Designing a small protein binder for a Eubacteriales protein-tyrosine-phosphatase

This site on a protein-tyrosine-phosphatase from Eubacteriales sets greasy methionines among charged arginines and glutamates, on a surface made mostly of helices and loops. The chemical problem is to cover the nonpolar parts without cutting off charged groups from water or a partner. All structures and outcomes here are computed, and none has been checked by experiment.

Target: MNQFVDIHCHILPGVDDGSQTPEETKAMLQKAWDEGIQIMVATPHYHKQRGKNDIELIKKQLLLTRKLAKEVNPKMQICLGMEIYYGEDVPELLKEGRVVSIRKSRYILVEFSPGDEFQYILNAVRKLQMSGHTVIIAHIERYNCLRKDISNVEYLREMGAYLQVNTGSITGSYGRSVKKFLREVLKAHLVQLVGTDAHGSERRTPKMQEAYKEVVKRCGEEYADQIFGQNAKKVLRNEEIDEY

Starting binder: DRRRRRRRLRRLMRRFARRLVRRFRRTGNPNLRFRELDRLLEYVRGSASGFGSSEVHRFLAFFFQVVIQALRAQGFPAAAAEVSRRQRRVLSN

This is the structural model for those sequences.
Amino acid sequence: MNQFVDIHCHILPGVDDGSQTPEETKAMLQKAWDEGIQIMVATPHYHKQRGKNDIELIKKQLLLTRKLAKEVNPKMQICLGMEIYYGEDVPELLKEGRVVSIRKSRYILVEFSPGDEFQYILNAVRKLQMSGHTVIIAHIERYNCLRKDISNVEYLREMGAYLQVNTGSITGSYGRSVKKFLREVLKAHLVQLVGTDAHGSERRTPKMQEAYKEVVKRCGEEYADQIFGQNAKKVLRNEEIDEY
Amino acid sequence: DRRRRRRRLRRLMRRFARRLVRRFRRTGNPNLRFRELDRLLEYVRGSASGFGSSEVHRFLAFFFQVVIQALRAQGFPAAAAEVSRRQRRVLSN
Repeated sequence: MNQFVDIHCHILPGVDDGSQTPEETKAMLQKAWDEGIQIMVATPHYHKQRGKNDIELIKKQLLLTRKLAKEVNPKMQICLGMEIYYGEDVPELLKEGRVVSIRKSRYILVEFSPGDEFQYILNAVRKLQMSGHTVIIAHIERYNCLRKDISNVEYLREMGAYLQVNTGSITGSYGRSVKKFLREVLKAHLVQLVGTDAHGSERRTPKMQEAYKEVVKRCGEEYADQIFGQNAKKVLRNEEIDEY
Repeated sequence: DRRRRRRRLRRLMRRFARRLVRRFRRTGNPNLRFRELDRLLEYVRGSASGFGSSEVHRFLAFFFQVVIQALRAQGFPAAAAEVSRRQRRVLSN
């Protein structure tokens, strides 16, 4: 089961604050392959106020990135999604094709500001679900309202949101308090997906193996295999993720 | 568009009911999590913004029915009866 899927990364060169060059992208792809990542979903930022938001450039860079991935290994697959900063216009932007779901599925990867109130996040999930989409909340460990009260994490699950955490957060790269929070959340099986949130070849690199081993150690191999690959494959096939 | 919203809400309600009953079964607790049920009812009301009151009533009745049927199918008739009593309190007005 060392065939990982990275549902969240910034590997397309020059489209956001991730990779800036094809050379950096190829280095990131090589590191990801060496970590056991065989499928990567490129999720460039969409942000109304701060983003380049150039869907045509994103599509062009996807083709280039797929070519570079073949040079790393012919079995390596690159899919397209977006990391969407939530705003009220997101359902319309999805309809217009200006932001995209993961591999044209019903699944969307959505992020918020770290200080956003829980009710705001909950209302966003409701609105997006009523527009016909299934919400994956990006790097849930980043949000103050969730770290302060794990019952809010449970509530999001009750409302049907899927939860993604960063592999670096699991291994402690973002501090001990975040690592402790994720230990609790993972033991409760509240997470369905992991991603690297990789941004470069030198810092915030694609790392998966260490986090996988940590989750196996604390939560067992079956759960680890689900959140490190099996669930993401269901996302890519537009299938419902089973409850653990 | 209105028909599509109805279908989406019904699909959500079936998903919510399955997950609620699965969690109940997994715990072995004879008491259903009525706090979660009440939260889901409020979610359904909020999601039904723009529908008339009688249609909202039918959505809520549908959700209760799916939960009750799932509990009975899983061998939990006492919990199903509790949900049925809750339905009467919520929907009799």

The 93-residue binder meets the target with its first two helices. Each design is compared with the parent sequence, meaning the best one so far. Mutations are always in the binder, and residues numbered above 100 belong to the target.

1. Problem: Does L to F at position 40 reduce predicted affinity? Solution: Yes, it seems to decrease. L40, in the binder's second helix, rests against target M159. The variant has no reliable pose, but a rigid aromatic ring may be too bulky here.

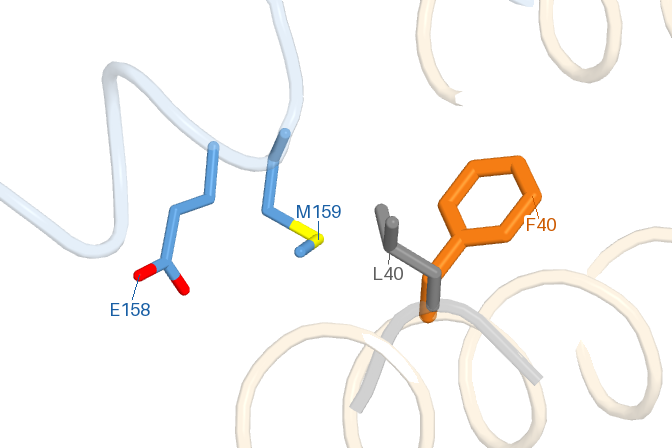
L to F at position 40, overlaid on the parent pose near E158 and M159, with the old side chain gray, the new one orange and target residues blue. The close-ups each come from a single predicted structure, whose polar contacts are dashed; a bond that most other predictions lack is treated as absent in the text.

2. Problem: Do R to K at position 19 and S to G at position 47 hurt binding? Solution: Yes, predicted binding suffers. R19, in the first helix, hydrogen-bonds to the target's R157 backbone and forms a salt bridge with E243, while S47, in the second, touches M130. Lysine has less reach and glycine can destabilize a helix, but the pose is uncertain and either could be responsible.

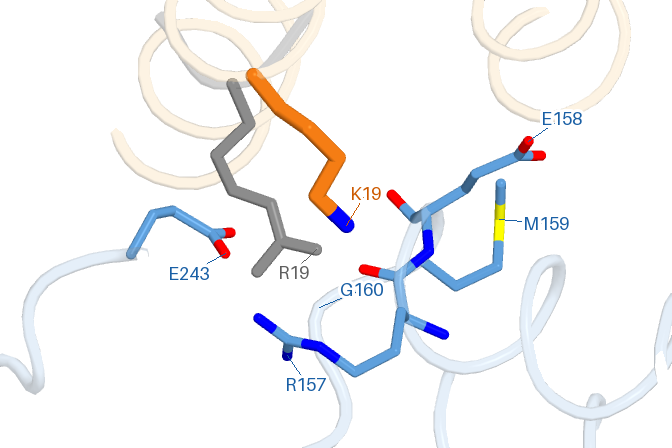
R to K at position 19, overlaid on the parent pose near target R157, E158 and E243.

3. Problem: Are R to Q at position 23 and S to E at position 47 bad news for binding? Solution: Yes, the prediction is unfavorable. R23, in the first helix, only grazes target E158 and E243. The pair removes a positive charge near these acids and adds a negative one where S47 meets nonpolar M130. Either might cost something, though no dependable pose emerges.

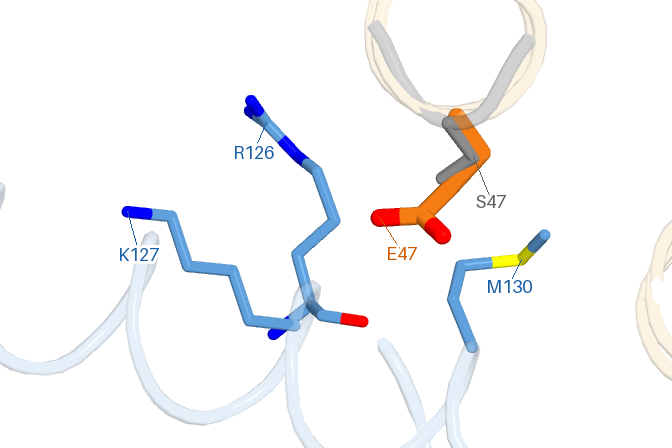
S to E at position 47, overlaid on the parent pose near target R126, K127 and M130.

4. Problem: Is the binder improved by R to L at position 5 and R to Y at position 19? Solution: It appears not; modelled binding worsens. R5, early in the first helix, hardly reaches target M130, whereas R19 has a salt bridge that tyrosine cannot make. That loss is a plausible cause, but the mutations are not separated and the pose is unresolved.

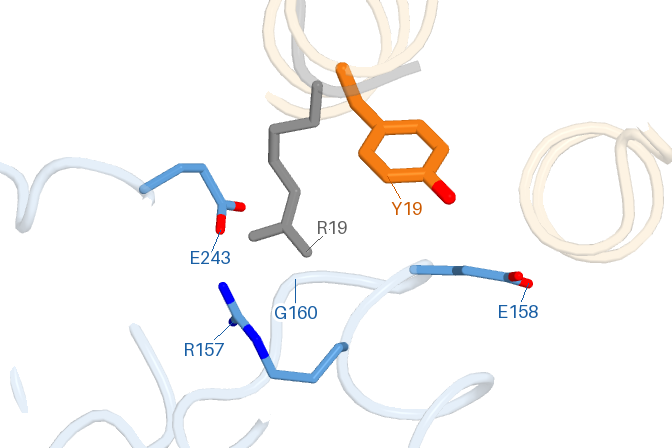
R to Y at position 19, overlaid on the parent pose near target R157, E158 and E243.

5. Problem: What happens to binding with F to Q at position 16? Solution: It is predicted to go down. F16, in the first helix, lies against target M159. The variant cannot be placed with confidence, but a polar amide is probably a poor substitute for a ring that covers methionine.

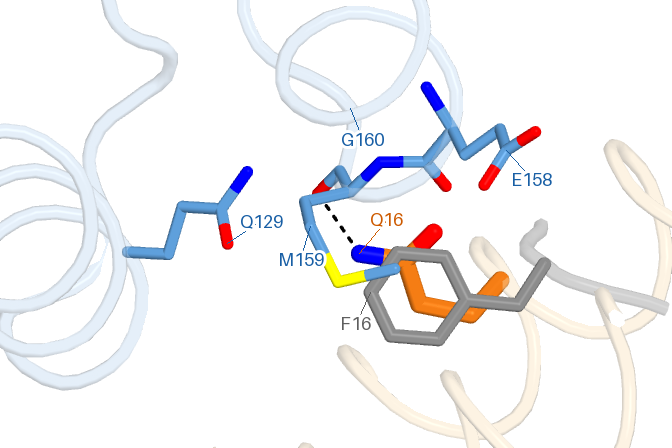
F to Q at position 16, with target Q129, E158 and M159.

6. Problem: Do L to M at position 12 and L to F at position 40 improve on the parent sequence? Solution: No, they are a predicted step backward. L12, in the first helix, contacts target Q129, and L40 contacts M159. No trustworthy pose results. Since F40 is unfavorable alone, this says little about methionine at position 12.

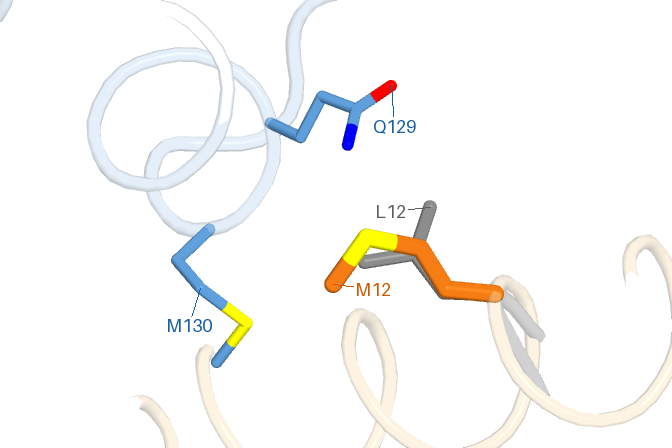
L to M at position 12, overlaid on the parent pose near target Q129 and M130.

7. Problem: Does R to Y at position 8 lower affinity? Solution: Yes, computed affinity falls. R8, in the first helix, hydrogen-bonds to the backbone of target M130 and S131 and lies against S131 and G132. A stiff ring may be unable to supply such bonds, although the variant's geometry is unknown.

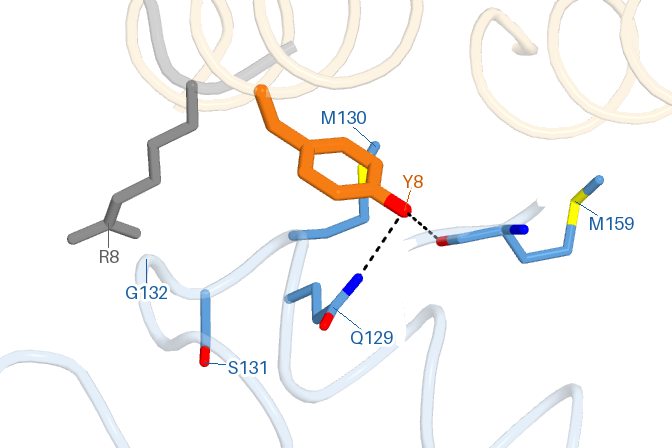
R to Y at position 8, with target M130, S131 and G132.

8. Problem: Does R to D at position 19 harm binding? Solution: Yes, binding is expected to weaken. Aspartate would relieve the like-charge encounter with target R157, but it cannot replace R19's backbone hydrogen bond and could repel E243. The pose is unreliable, yet this lone mutation suggests that a long, positive side chain suits the position.

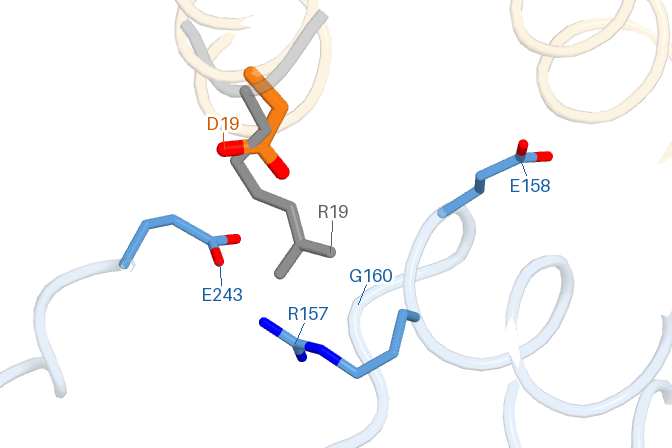
R to D at position 19, overlaid on the parent pose near target R157, E158 and E243.

9. Problem: Are F to M at position 16 and R to Q at position 19 a setback? Solution: Yes, predicted binding declines. The binder gives up both the ring against target M159 and the charge that pairs with E243. With two mutations and no firm pose, the cost cannot be apportioned.

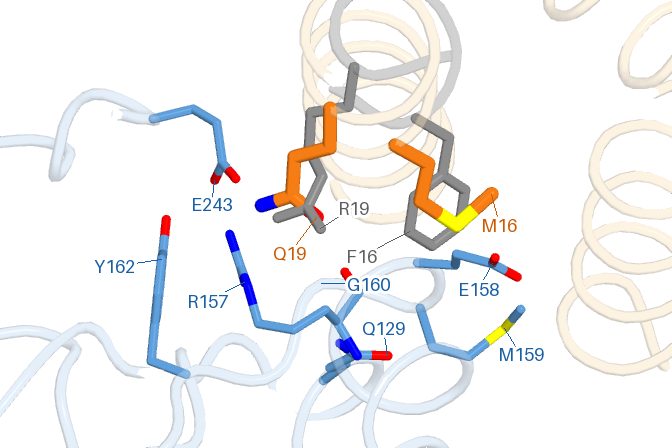
F to M at position 16 and R to Q at position 19, with target R157, M159 and E243.

10. Problem: Is the binder helped by R to M at position 26 and Y to L at position 43? Solution: Apparently not; computed binding drops. R26, in the first helix, hydrogen-bonds to the target's Y244 backbone. Y43, in the second, lies against R126 and M159 and hydrogen-bonds to Q129. Neither new side chain can donate a hydrogen bond, so either may matter, and the pose stays in doubt.

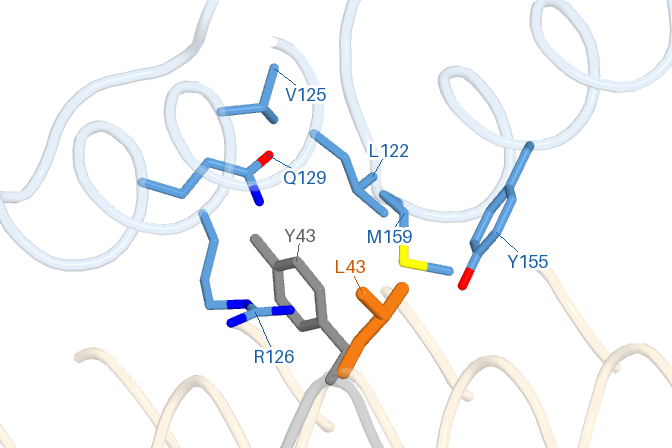
Y to L at position 43, overlaid on the parent pose near target R126, Q129 and M159.

11. Problem: What becomes of binding with L to I at position 40? Solution: It is predicted to rise sharply. Isoleucine only brushes target M159, where leucine sits against it, and binder R19 loses its hydrogen bond to the R157 backbone. These contacts do not explain the gain. Given the phenylalanine result, the position may prefer less bulk toward M159. This design becomes the parent sequence.

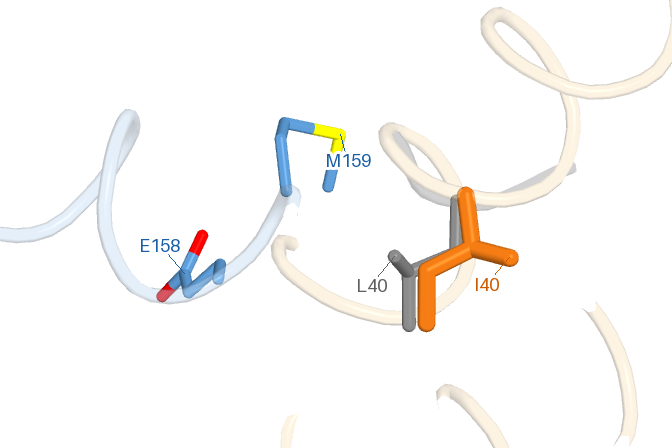
L to I at position 40, with target E158 and M159.

12. Problem: Is R to H at position 8 an advance on the parent sequence? Solution: No, it is a large predicted step backward. Histidine touches target M130, S131 and G132 but makes neither of arginine's backbone hydrogen bonds. Elsewhere, binder R23 loses a salt bridge with E243, while R5 gains contact with M130 and R15 bonds to the G160 backbone. Together with the tyrosine result, this suggests that packing cannot replace hydrogen bonding here.

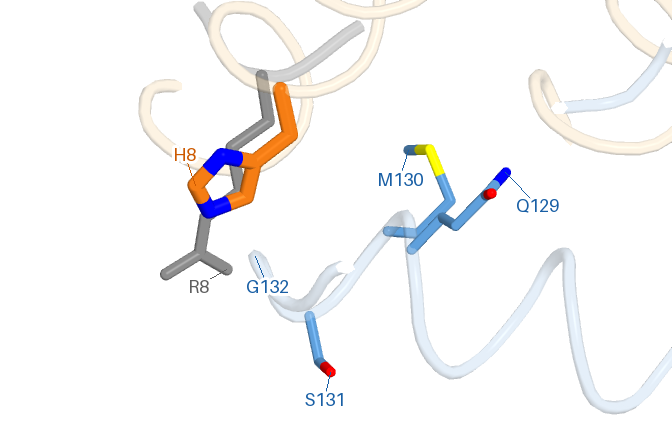
R to H at position 8, with target M130, S131 and G132.

13. Problem: Does R to T at position 35 reduce affinity? Solution: Yes, modelled affinity falls steeply. R35, in the second helix, makes only glancing contact with target E154, too little to explain the result, and the variant has no credible pose. Threonine's poor helix propensity or the lost charge might contribute.

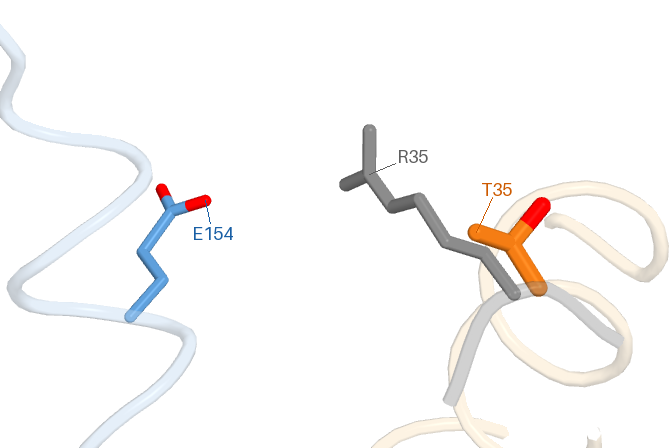
R to T at position 35, with target E154.

14. Problem: Does L to F at position 12 hurt binding? Solution: Yes, predicted binding suffers badly. L12 fits against target Q129, and a larger, flatter side chain may crowd that spot. Without a reliable pose, this remains an inference.

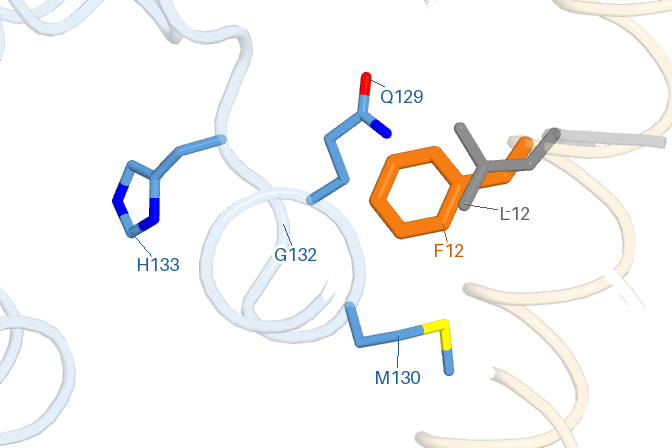
L to F at position 12, with target Q129, M130 and G132.

15. Problem: Are L to A at position 9 and R to I at position 33 bad news? Solution: Yes, the prediction is much worse. L9, in the first helix, covers target M130, while R33, in the second, has no persistent target contact in this parent sequence. Reduced cover for the methionine is a reasonable suspect, but the pose is uncertain and I33 could also be responsible.

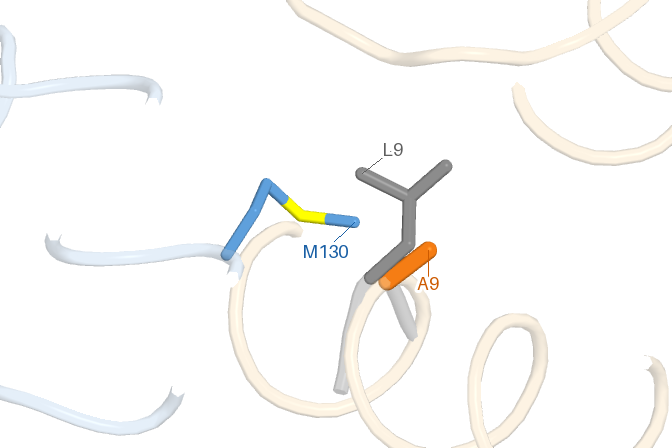
L to A at position 9, overlaid on the parent pose near target M130.

16. Problem: Is the binder improved by G to I at position 46? Solution: It appears so; predicted binding strengthens. G46, in the second helix, offers target R126 a backbone hydrogen bond, whereas isoleucine packs against that residue. Arginine's hydrocarbon stem can suit a nonpolar neighbor, and replacing glycine may also steady the helix. This design, retaining I40, becomes the parent sequence.

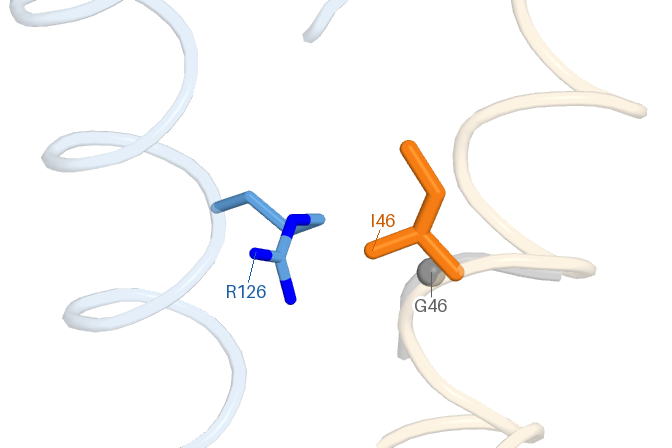
G to I at position 46, with target R126.

17. Problem: What happens to binding with R to N at position 8 and R to K at position 22? Solution: It is expected to go up. N8 keeps a hydrogen bond to the target's M130 backbone and rests against that residue, giving up the contacts with S131 and G132. In the first helix, K22 lacks R22's steady contact with E243, and R5 now packs against M130. A compact hydrogen-bond donor may suffice at position 8, but neither mutation can be credited alone. Both enter the parent sequence.

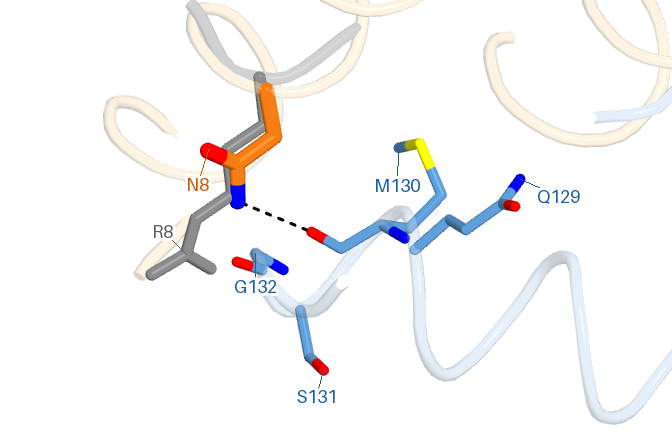
R to N at position 8, with target M130, S131 and G132.

18. Problem: Do L to A at position 9 and S to A at position 47 improve on the parent sequence? Solution: No, they are a major predicted setback. Both alanines still touch target M130, and A47 also reaches R126. Binder N8 gains contact with G132 and a bond to the S131 backbone, and R15 bonds to the G160 backbone. However, R5 leaves M130, and R19 loses the parent's hydrogen bond to Y162 and salt bridge with E240. Those losses and thinner cover over M130 may outweigh the gains, though neither alanine is tested alone.

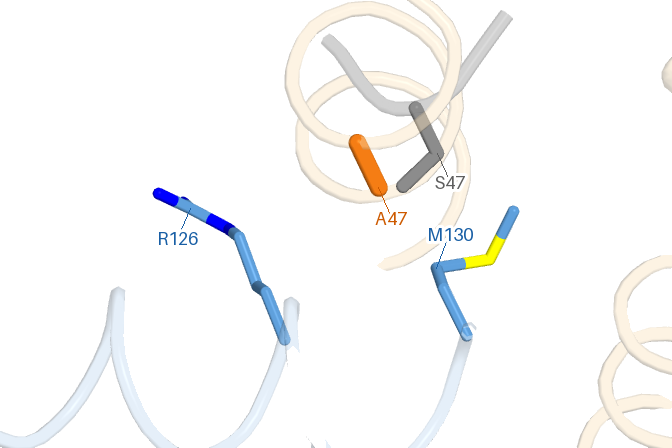
S to A at position 47, with target R126 and M130.

The best overall is design 17, which carries R to N at position 8, R to K at position 22, L to I at position 40 and G to I at position 46. Its interface is modelled with confidence, and its predicted binding is far better than that of the starting binder.

Final binder: DRRRRRRNLRRLMRRFARRLVKRFRRTGNPNLRFRELDRILEYVRISASGFGSSEVHRFLAFFFQVVIQALRAQGFPAAAAEVSRRQRRVLSN

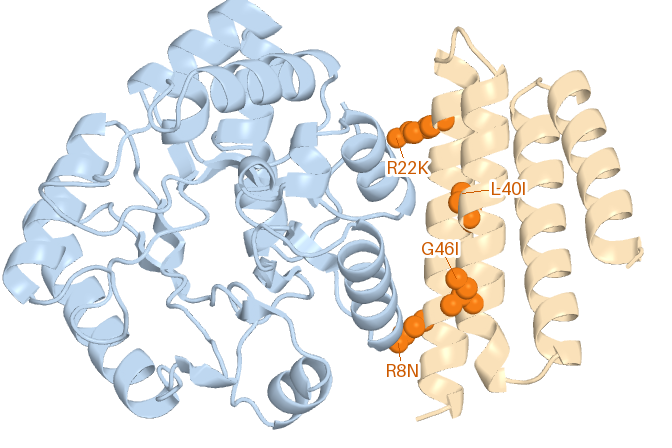
The whole final complex, with the target pale blue, the binder pale orange and the side chains that differ from the start as orange spheres.

For this target, the predictions favor closely fitted nonpolar contacts bordered by positive charge. On the binder, they favor phenylalanine at position 16 against target M159, leucine at 12 against Q129, and isoleucine at 40 and at 46, the latter against R126. Position 8 appears to need a hydrogen-bond donor that reaches the M130 backbone, such as asparagine or arginine. L9 and S47 against M130, Y43 against R126, Q129 and M159, and R26 at the Y244 backbone also carry the interface, although they are changed only in paired mutations.

The best model sets binder arginines 15, 18, 19 and 23 toward target E240 and E243, and arginines 33 and 39 toward E158. The predictions also favor keeping R35 despite its slight contact. They argue against tyrosine or histidine at position 8, phenylalanine at 12 or 40, glutamine at 16, an acid at 19 and, more tentatively, alanine at 9.